# Interface mutations in a minibinder against a DUF433 domain-containing protein

One lysine stood out at the binding site of the target, a DUF433 domain-containing protein from Acidobacteriota: it touched both helices of the starting 63-residue minibinder. All structures and changes in binding described here were computed, and none was checked by experiment.

Target sequence: MKSSLQGIEDVPIYGTVEAARYVRVPYETLRYWTLRSESVPPLIELAASRPPRLSFSNLLECHILSAMRGFYRLGVPKVRRALKTVHRLFPSLLHPLIDLDFQTDSVDLFIQQIPDVLIDVSKNGQLALKEVLSIHLQRIERDPHGPSSFFPFVEARSSTEPRIIAMNPAVAFGKPVIAGTGISTGVIATRFHARESLGELAKEYALPEAKLEEAVRWESRDVAA

Starting binder: NDDDDSDDPAENLLGVILLFILAFIALRKERQLIIESGVNVPEGLAKADATFREALREVRTFS

Structure prediction before any mutation:
């Protein structure tokens, strides 16, 4: 046995179907990102392969890829090549997508350092990508050890989306909870569909009925096929 | 894979932006560690900068 333990953020927790729902990506898209072939590594190296299961880190990688997917159907080969190059040159970055941070001067430095890139497309494309990535990165809470909590989008992918639902690998085995609590949204939804009222649940859990309604609503939403 | 296999400049640009930004972040982290260590700082920084320049050369091959 290793003398150091694998971090809780890298322990396999999520099935692929549930992960796709949590990051609001079609299942077939997530399956595509995680498939391994003889000649091409997956975009996301899963924490477990038999059966396929995602770690919390893997979930966050999918969340970030979902931002990029919104721009390019054909961006996957270029993203794969970029990640492969980064991994080769900087092997200590285990999950480079999670480390994206547009809060530095990196964009300005990029424009100054690579003038032979197509400048007109580059400037407009960078601003749009930076905005979308920033919105997605705002859903990830970090501590000195790295990412600690994830707040999936409930309604819209916007900078003003409230943090209603949370996932933290140290809480409820990483399953969705009502933010600020350890109370599983799945349990709430199951009990509600078994005909318990939100008022009864609110009394039992000592939570406002509105938060329980949000949990049920979130559990009822599916990613469009 | 997507069925559209075009050389769309926007598709090349995404890979370019991603490679550059991740390489810059990696460079910044590595340089900070070298400085904090106090060991072989000039040589360490030169090696980190060389690795970053290799990443920039890779960027040119995306188009």

Each round mutated the reference, meaning the best binder so far, and was compared with it.

## Round 1: L18M/R28T

L18M/R28T was of interest because it greatly impaired predicted binding. Binder L18, in helix 1, had nestled among target M68, V79, A82, L83, L97 and L100, while R28, further along that helix, had no lasting partner. The variant could not be placed reliably. Methionine may fit this hydrophobic pocket poorly, although its effect was not isolated.

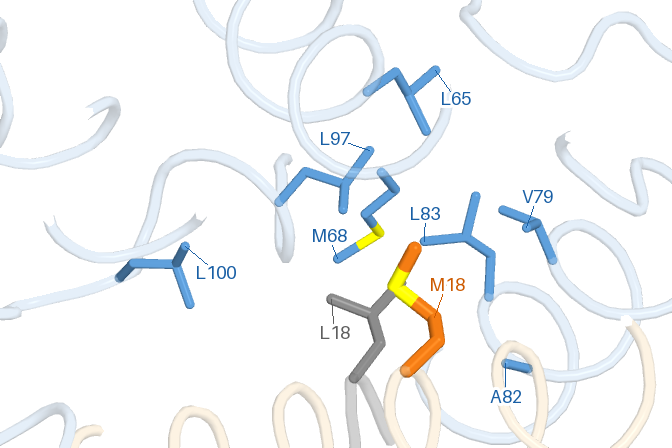
L18M, with the old side chain in gray, the new one in orange, and target residues including M68, V79 and A82 in blue. The close-ups each come from a single predicted structure, whose polar contacts are dashed; the description keeps to bonds found in a majority of the models.

## Round 2: D2E/A23Y

In the D2E/A23Y variant, the modelled interaction was much weakened. Binder D2, in the N-terminal loop, had rested on target L74, and binder A23, in helix 1, had grazed target F90. No dependable binding geometry emerged. Crowding by the bulky tyrosine is plausible, but either mutation could be responsible.

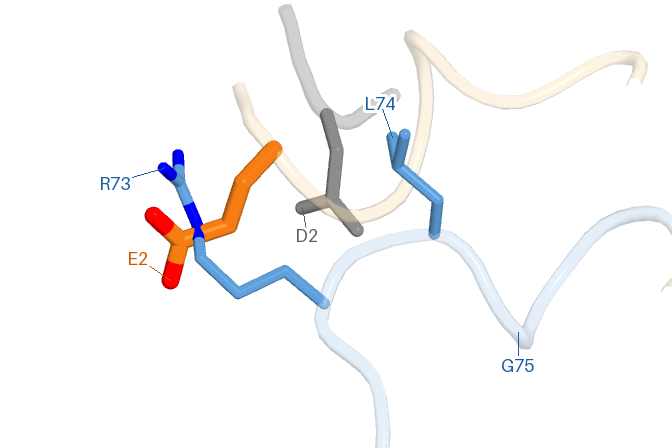
D2E near target R73, L74 and G75, with the variant superimposed on the earlier pose.

## Round 3: L14I/F62E

Swapping in L14I/F62E gave a far weaker predicted binder, with no trustworthy placement. Binder L14, in helix 1, had contacted target Y72 and V79, while binder F62, in helix 2, had lain against target K78, R81 and A82. Glutamate complements the nearby positive charges but lacks the ring's broad nonpolar face, and isoleucine branches closer to the backbone than leucine. Either change may have spoiled the packing.

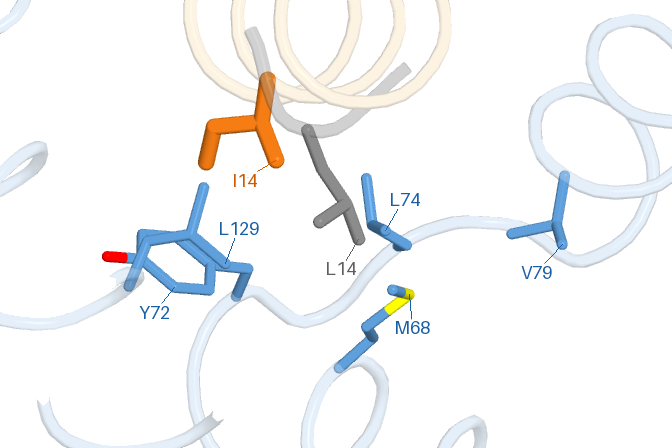
L14I beside target M68, Y72, L74, V79 and L129.

## Round 4: V16A

V16A merited attention because it improved predicted binding. Binder V16, in helix 1, had pressed against target F110, whereas alanine made no persistent contact. Elsewhere, binder E11 gained packing with target K78. The smaller side chain may have let the helix settle more comfortably. V16A was carried forward.

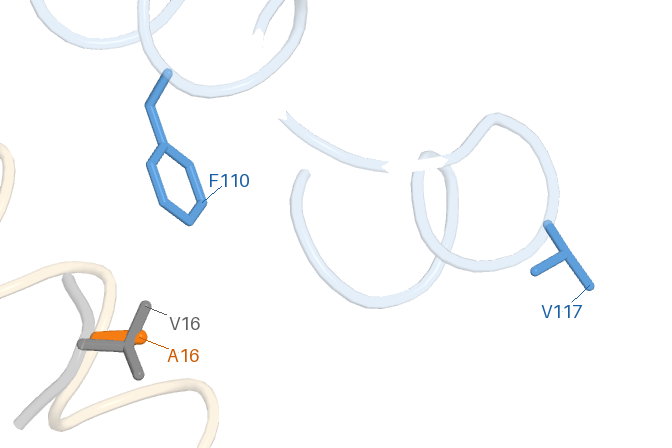
V16A with target F110 and V117.

## Round 5: A16L/E30T

With A16L/E30T, the computed interaction was greatly weakened, and the binder's placement became uncertain. In helix 1, A16 had lacked a regular partner and E30 had leaned on target F90. Renewed bulk at position 16 or the shorter reach of threonine could explain the loss.

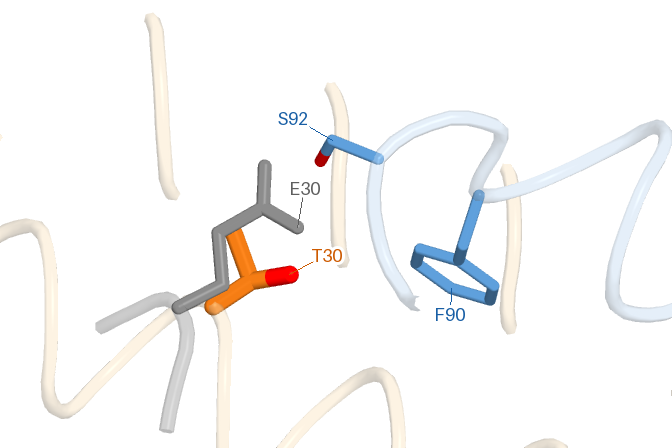
E30T with target F90 and S92.

## Round 6: F24I

Substituting F24I left predicted binding about level with the reference. The binder's ring, in helix 1, had covered target S106 and L109, and isoleucine held neither contact. That packing apparently contributed little in this design. The mutation was not kept.

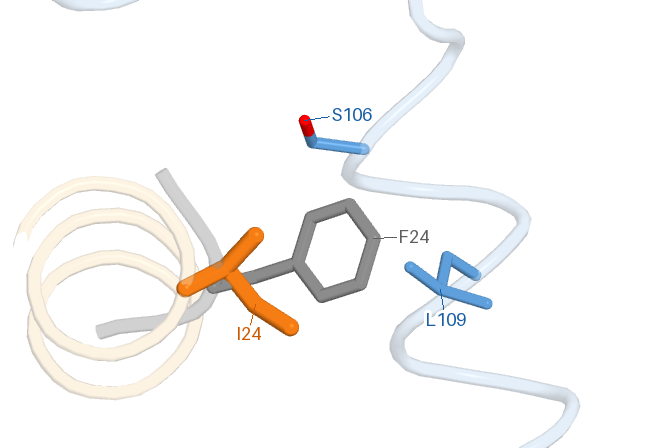
F24I beside target S106 and L109.

## Round 7: E11H/R60Y

E11H/R60Y was notable because it impaired predicted binding. Binder E11, in helix 1, had hydrogen-bonded to the target G75 backbone and packed against K78. Histidine only brushed that region, and it lacks a negative charge to complement the lysine. Binder position 60, in helix 2, stayed unengaged. Hydrogen bonds from binder S6 to target K78 and from binder T61 to target R81 also disappeared, which may have outweighed a new one between the binder S63 backbone and R81.

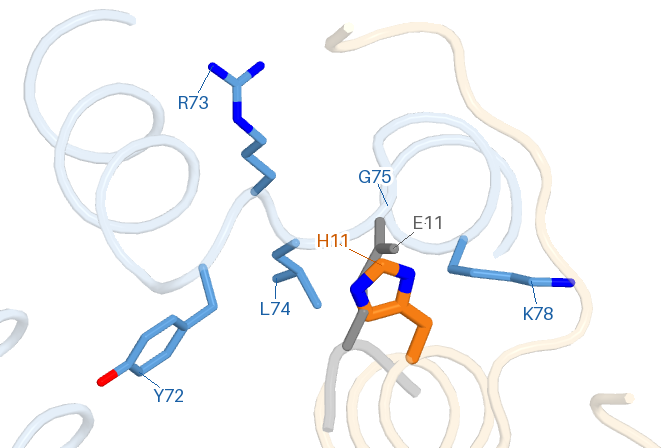
E11H near target Y72, R73, L74, G75 and K78.

## Round 8: L18V

In the L18V variant, the predicted interaction was far weaker, and no convincing complex formed in the model. Binder L18 had reached target M68, V79 and A82. Valine is also hydrophobic but is shorter and less suited to a helix, suggesting that this pocket needs leucine's length and shape.

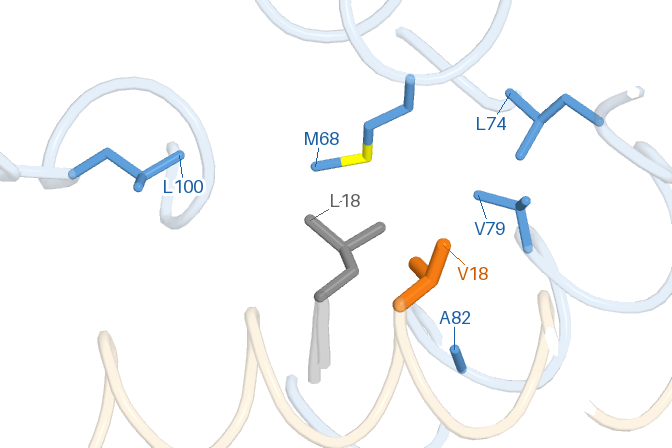
L18V among target M68, L74, V79, A82 and L100.

## Round 9: L19D

Introducing L19D produced a much weaker predicted binder that could not be positioned with confidence. Binder L19, in helix 1, had sat against target A82 and T85. Aspartate probably removed nonpolar packing while placing a charge where shedding water is costly.

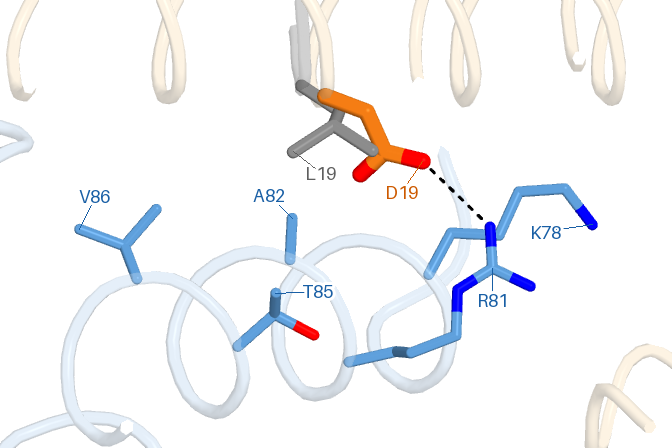
L19D near target K78, R81, A82, T85 and V86.

## Round 10: F52H

F52H deserved a look because it impaired computed binding. At this helix 2 position, both side chains only skimmed target F90, so the contacts did not explain the result. Phenylalanine might instead support packing between the binder's own helices.

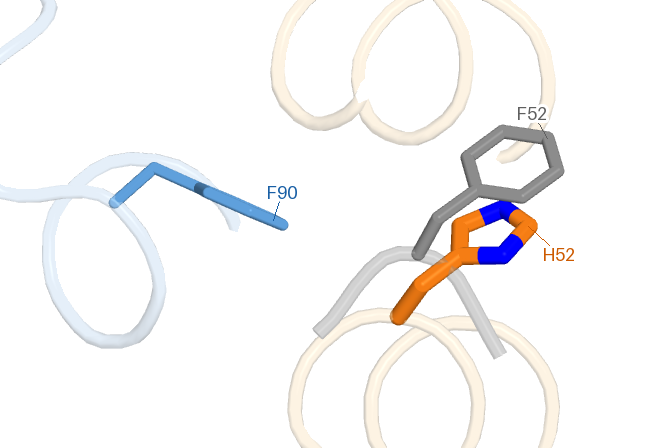
F52H beside target F90.

## Round 11: A16G/I25L

For A16G/I25L, the modelled interaction was weakened. Binder position 16 remained without a stable contact. In the same helix, I25 had touched target D99 and L100, whereas leucine met L100, F102 and F110. Binder V59 gained contact with target L118, but binder K29 lost its packing and salt bridge with target D99. That loss, or glycine's tendency to loosen a helix, may have been responsible.

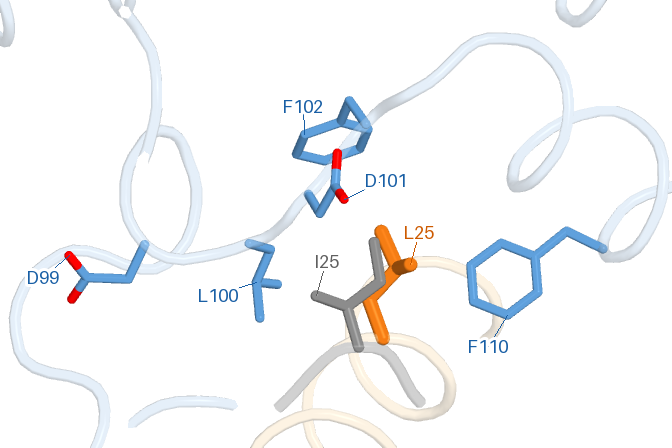
I25L with target D99, L100, D101, F102 and F110.

## Round 12: L18S/F62D

Swapping in L18S/F62D left a far weaker predicted binder with no reliable placement. Small polar side chains replaced the binder's leucine against target M68, V79 and A82 and its ring against target K78, R81 and A82. Lost hydrophobic packing is the likely cause, though the two effects could not be separated.

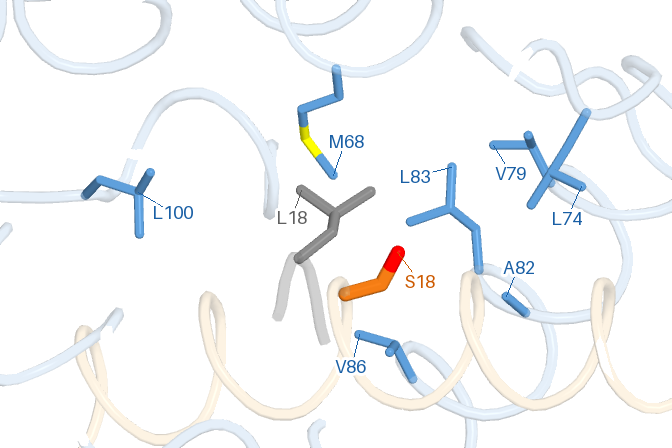
L18S among target residues including M68, V79, A82 and L83.

## Round 13: N1Y/D2F

N1Y/D2F was of interest because it hardly moved predicted binding. In the binder's N-terminal loop, position 1 stayed free. Binder D2, which in this reference rested on target Y32, gave way to a ring that scarcely reached it. Binder L18 gained contacts with target L97 and L100, while binder E11 lost its hydrogen bond to target G75 and its packing with K78. Such shifts may have cancelled out, and the reference was retained.

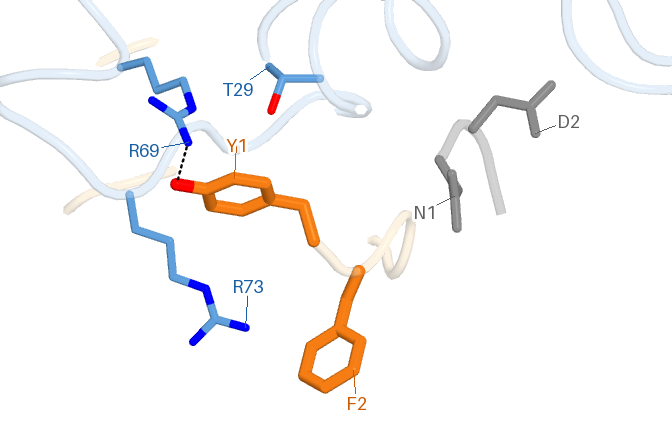
N1Y/D2F near target T29, R69 and R73, with the old binder superimposed on the new pose.

## Round 14: A16L

In the A16L variant, the computed interaction was greatly weakened. Where the binder's alanine had made no lasting contact, leucine merely grazed target L118, and binder T61 lost its hydrogen bonding to target R81. Bulk here may displace the binder. This mutation alone could therefore account for the outcome of round 5.

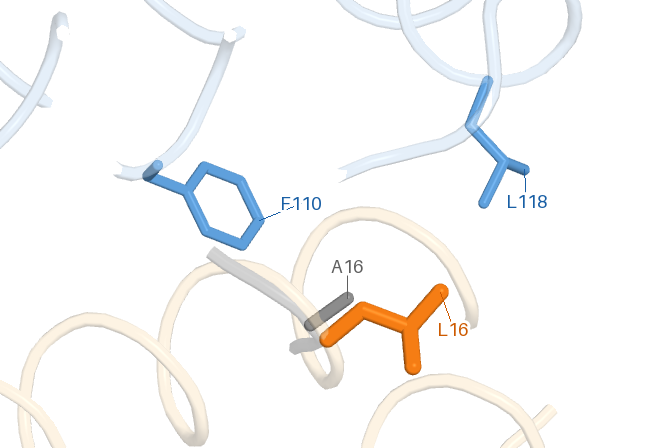
A16L with target F110 and L118.

## Round 15: I17E/S63V

Introducing I17E/S63V yielded a far stronger predicted binder. Binder I17, in helix 1, had touched target G125. Glutamate lay along target L127, A128 and L129 and hydrogen-bonded to the A128 and L129 backbone, whose amides are plausible partners for a carboxylate. At the binder's C-terminus, valine reached target V117, where serine had been unengaged. Binder F20 also gained target L118 and L127, and binder I21 likewise met L127. Neither mutation could be credited alone, and both were carried forward.

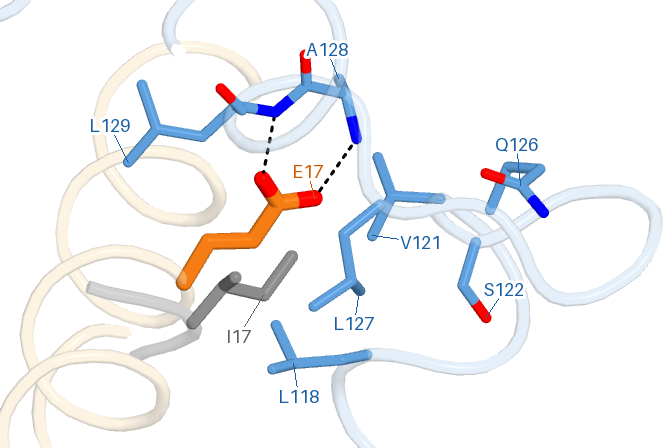
I17E beside target residues including Q126, L127, A128 and L129.

## Round 16: D2W/I25G

D2W/I25G merited attention because it improved modelled binding. Binder D2 had contacted target Y32 through packing and a backbone hydrogen bond. Tryptophan spread across target Y32, G75 and V76, forming a backbone-to-backbone hydrogen bond with V76. Glycine largely gave up the packing of binder I25 against target D99 and L100, and binder E17 lost its hydrogen bonds to target A128 and L129. The broad indole surface may have outweighed these losses, but it was not tested separately. Both mutations entered the reference.

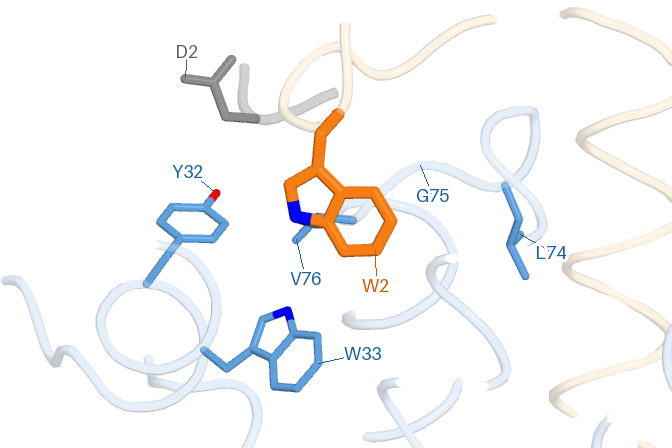
D2W near target Y32, W33, L74, G75 and V76, with the old binder superimposed on the new pose.

## Round 17: G15A

With G15A, the predicted interaction was essentially preserved. Binder G15, in helix 1, had lightly touched target L74, K78 and A82, and alanine settled against K78. Neighbouring binder L14 exchanged target L74 for F71 and G125. A methyl group seemed to fit without clear benefit, and it was not kept.

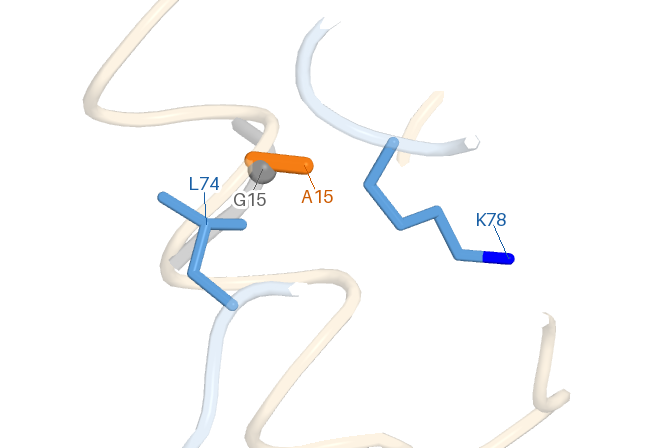
G15A beside target L74 and K78.

## The resulting design and the target's preferences

The best design came from round 16. It carried D2W/V16A/I17E/I25G/S63V and ranked far above the start in predicted binding, with a confidently modelled interface.

Final binder: NWDDDSDDPAENLLGAELLFILAFGALRKERQLIIESGVNVPEGLAKADATFREALREVRTFV

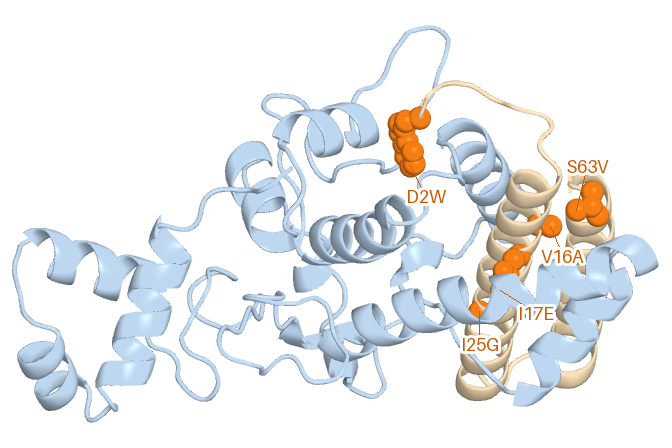
The final complex, with the target in pale blue, the binder in pale orange and side chains that differ from the start as orange spheres.

The predictions favored a hydrophobic face on binder helix 1, most clearly L18 against target M68, V79 and A82, and L19 against target A82 and T85. Binder L14, I21 and L22 extended this face, although none was tested alone. At binder position 16, alanine outperformed valine and leucine. Helix 2 favored phenylalanine over histidine at position 52.

Paired mutations gave less direct support to binder F62 against target K78 and R81, binder E11 beside target G75 and K78, and binder W2 over target Y32. The same held for binder E17 near target L129, though its hydrogen bonds did not persist, and for a nonpolar V63 at the binder's end. Binder positions 15 and 24 tolerated modest changes.

The predictions argued against bulk at binder position 16, a shorter side chain at 18 and a negative charge at 19, and, more tentatively, against an acid in place of the ring at 62.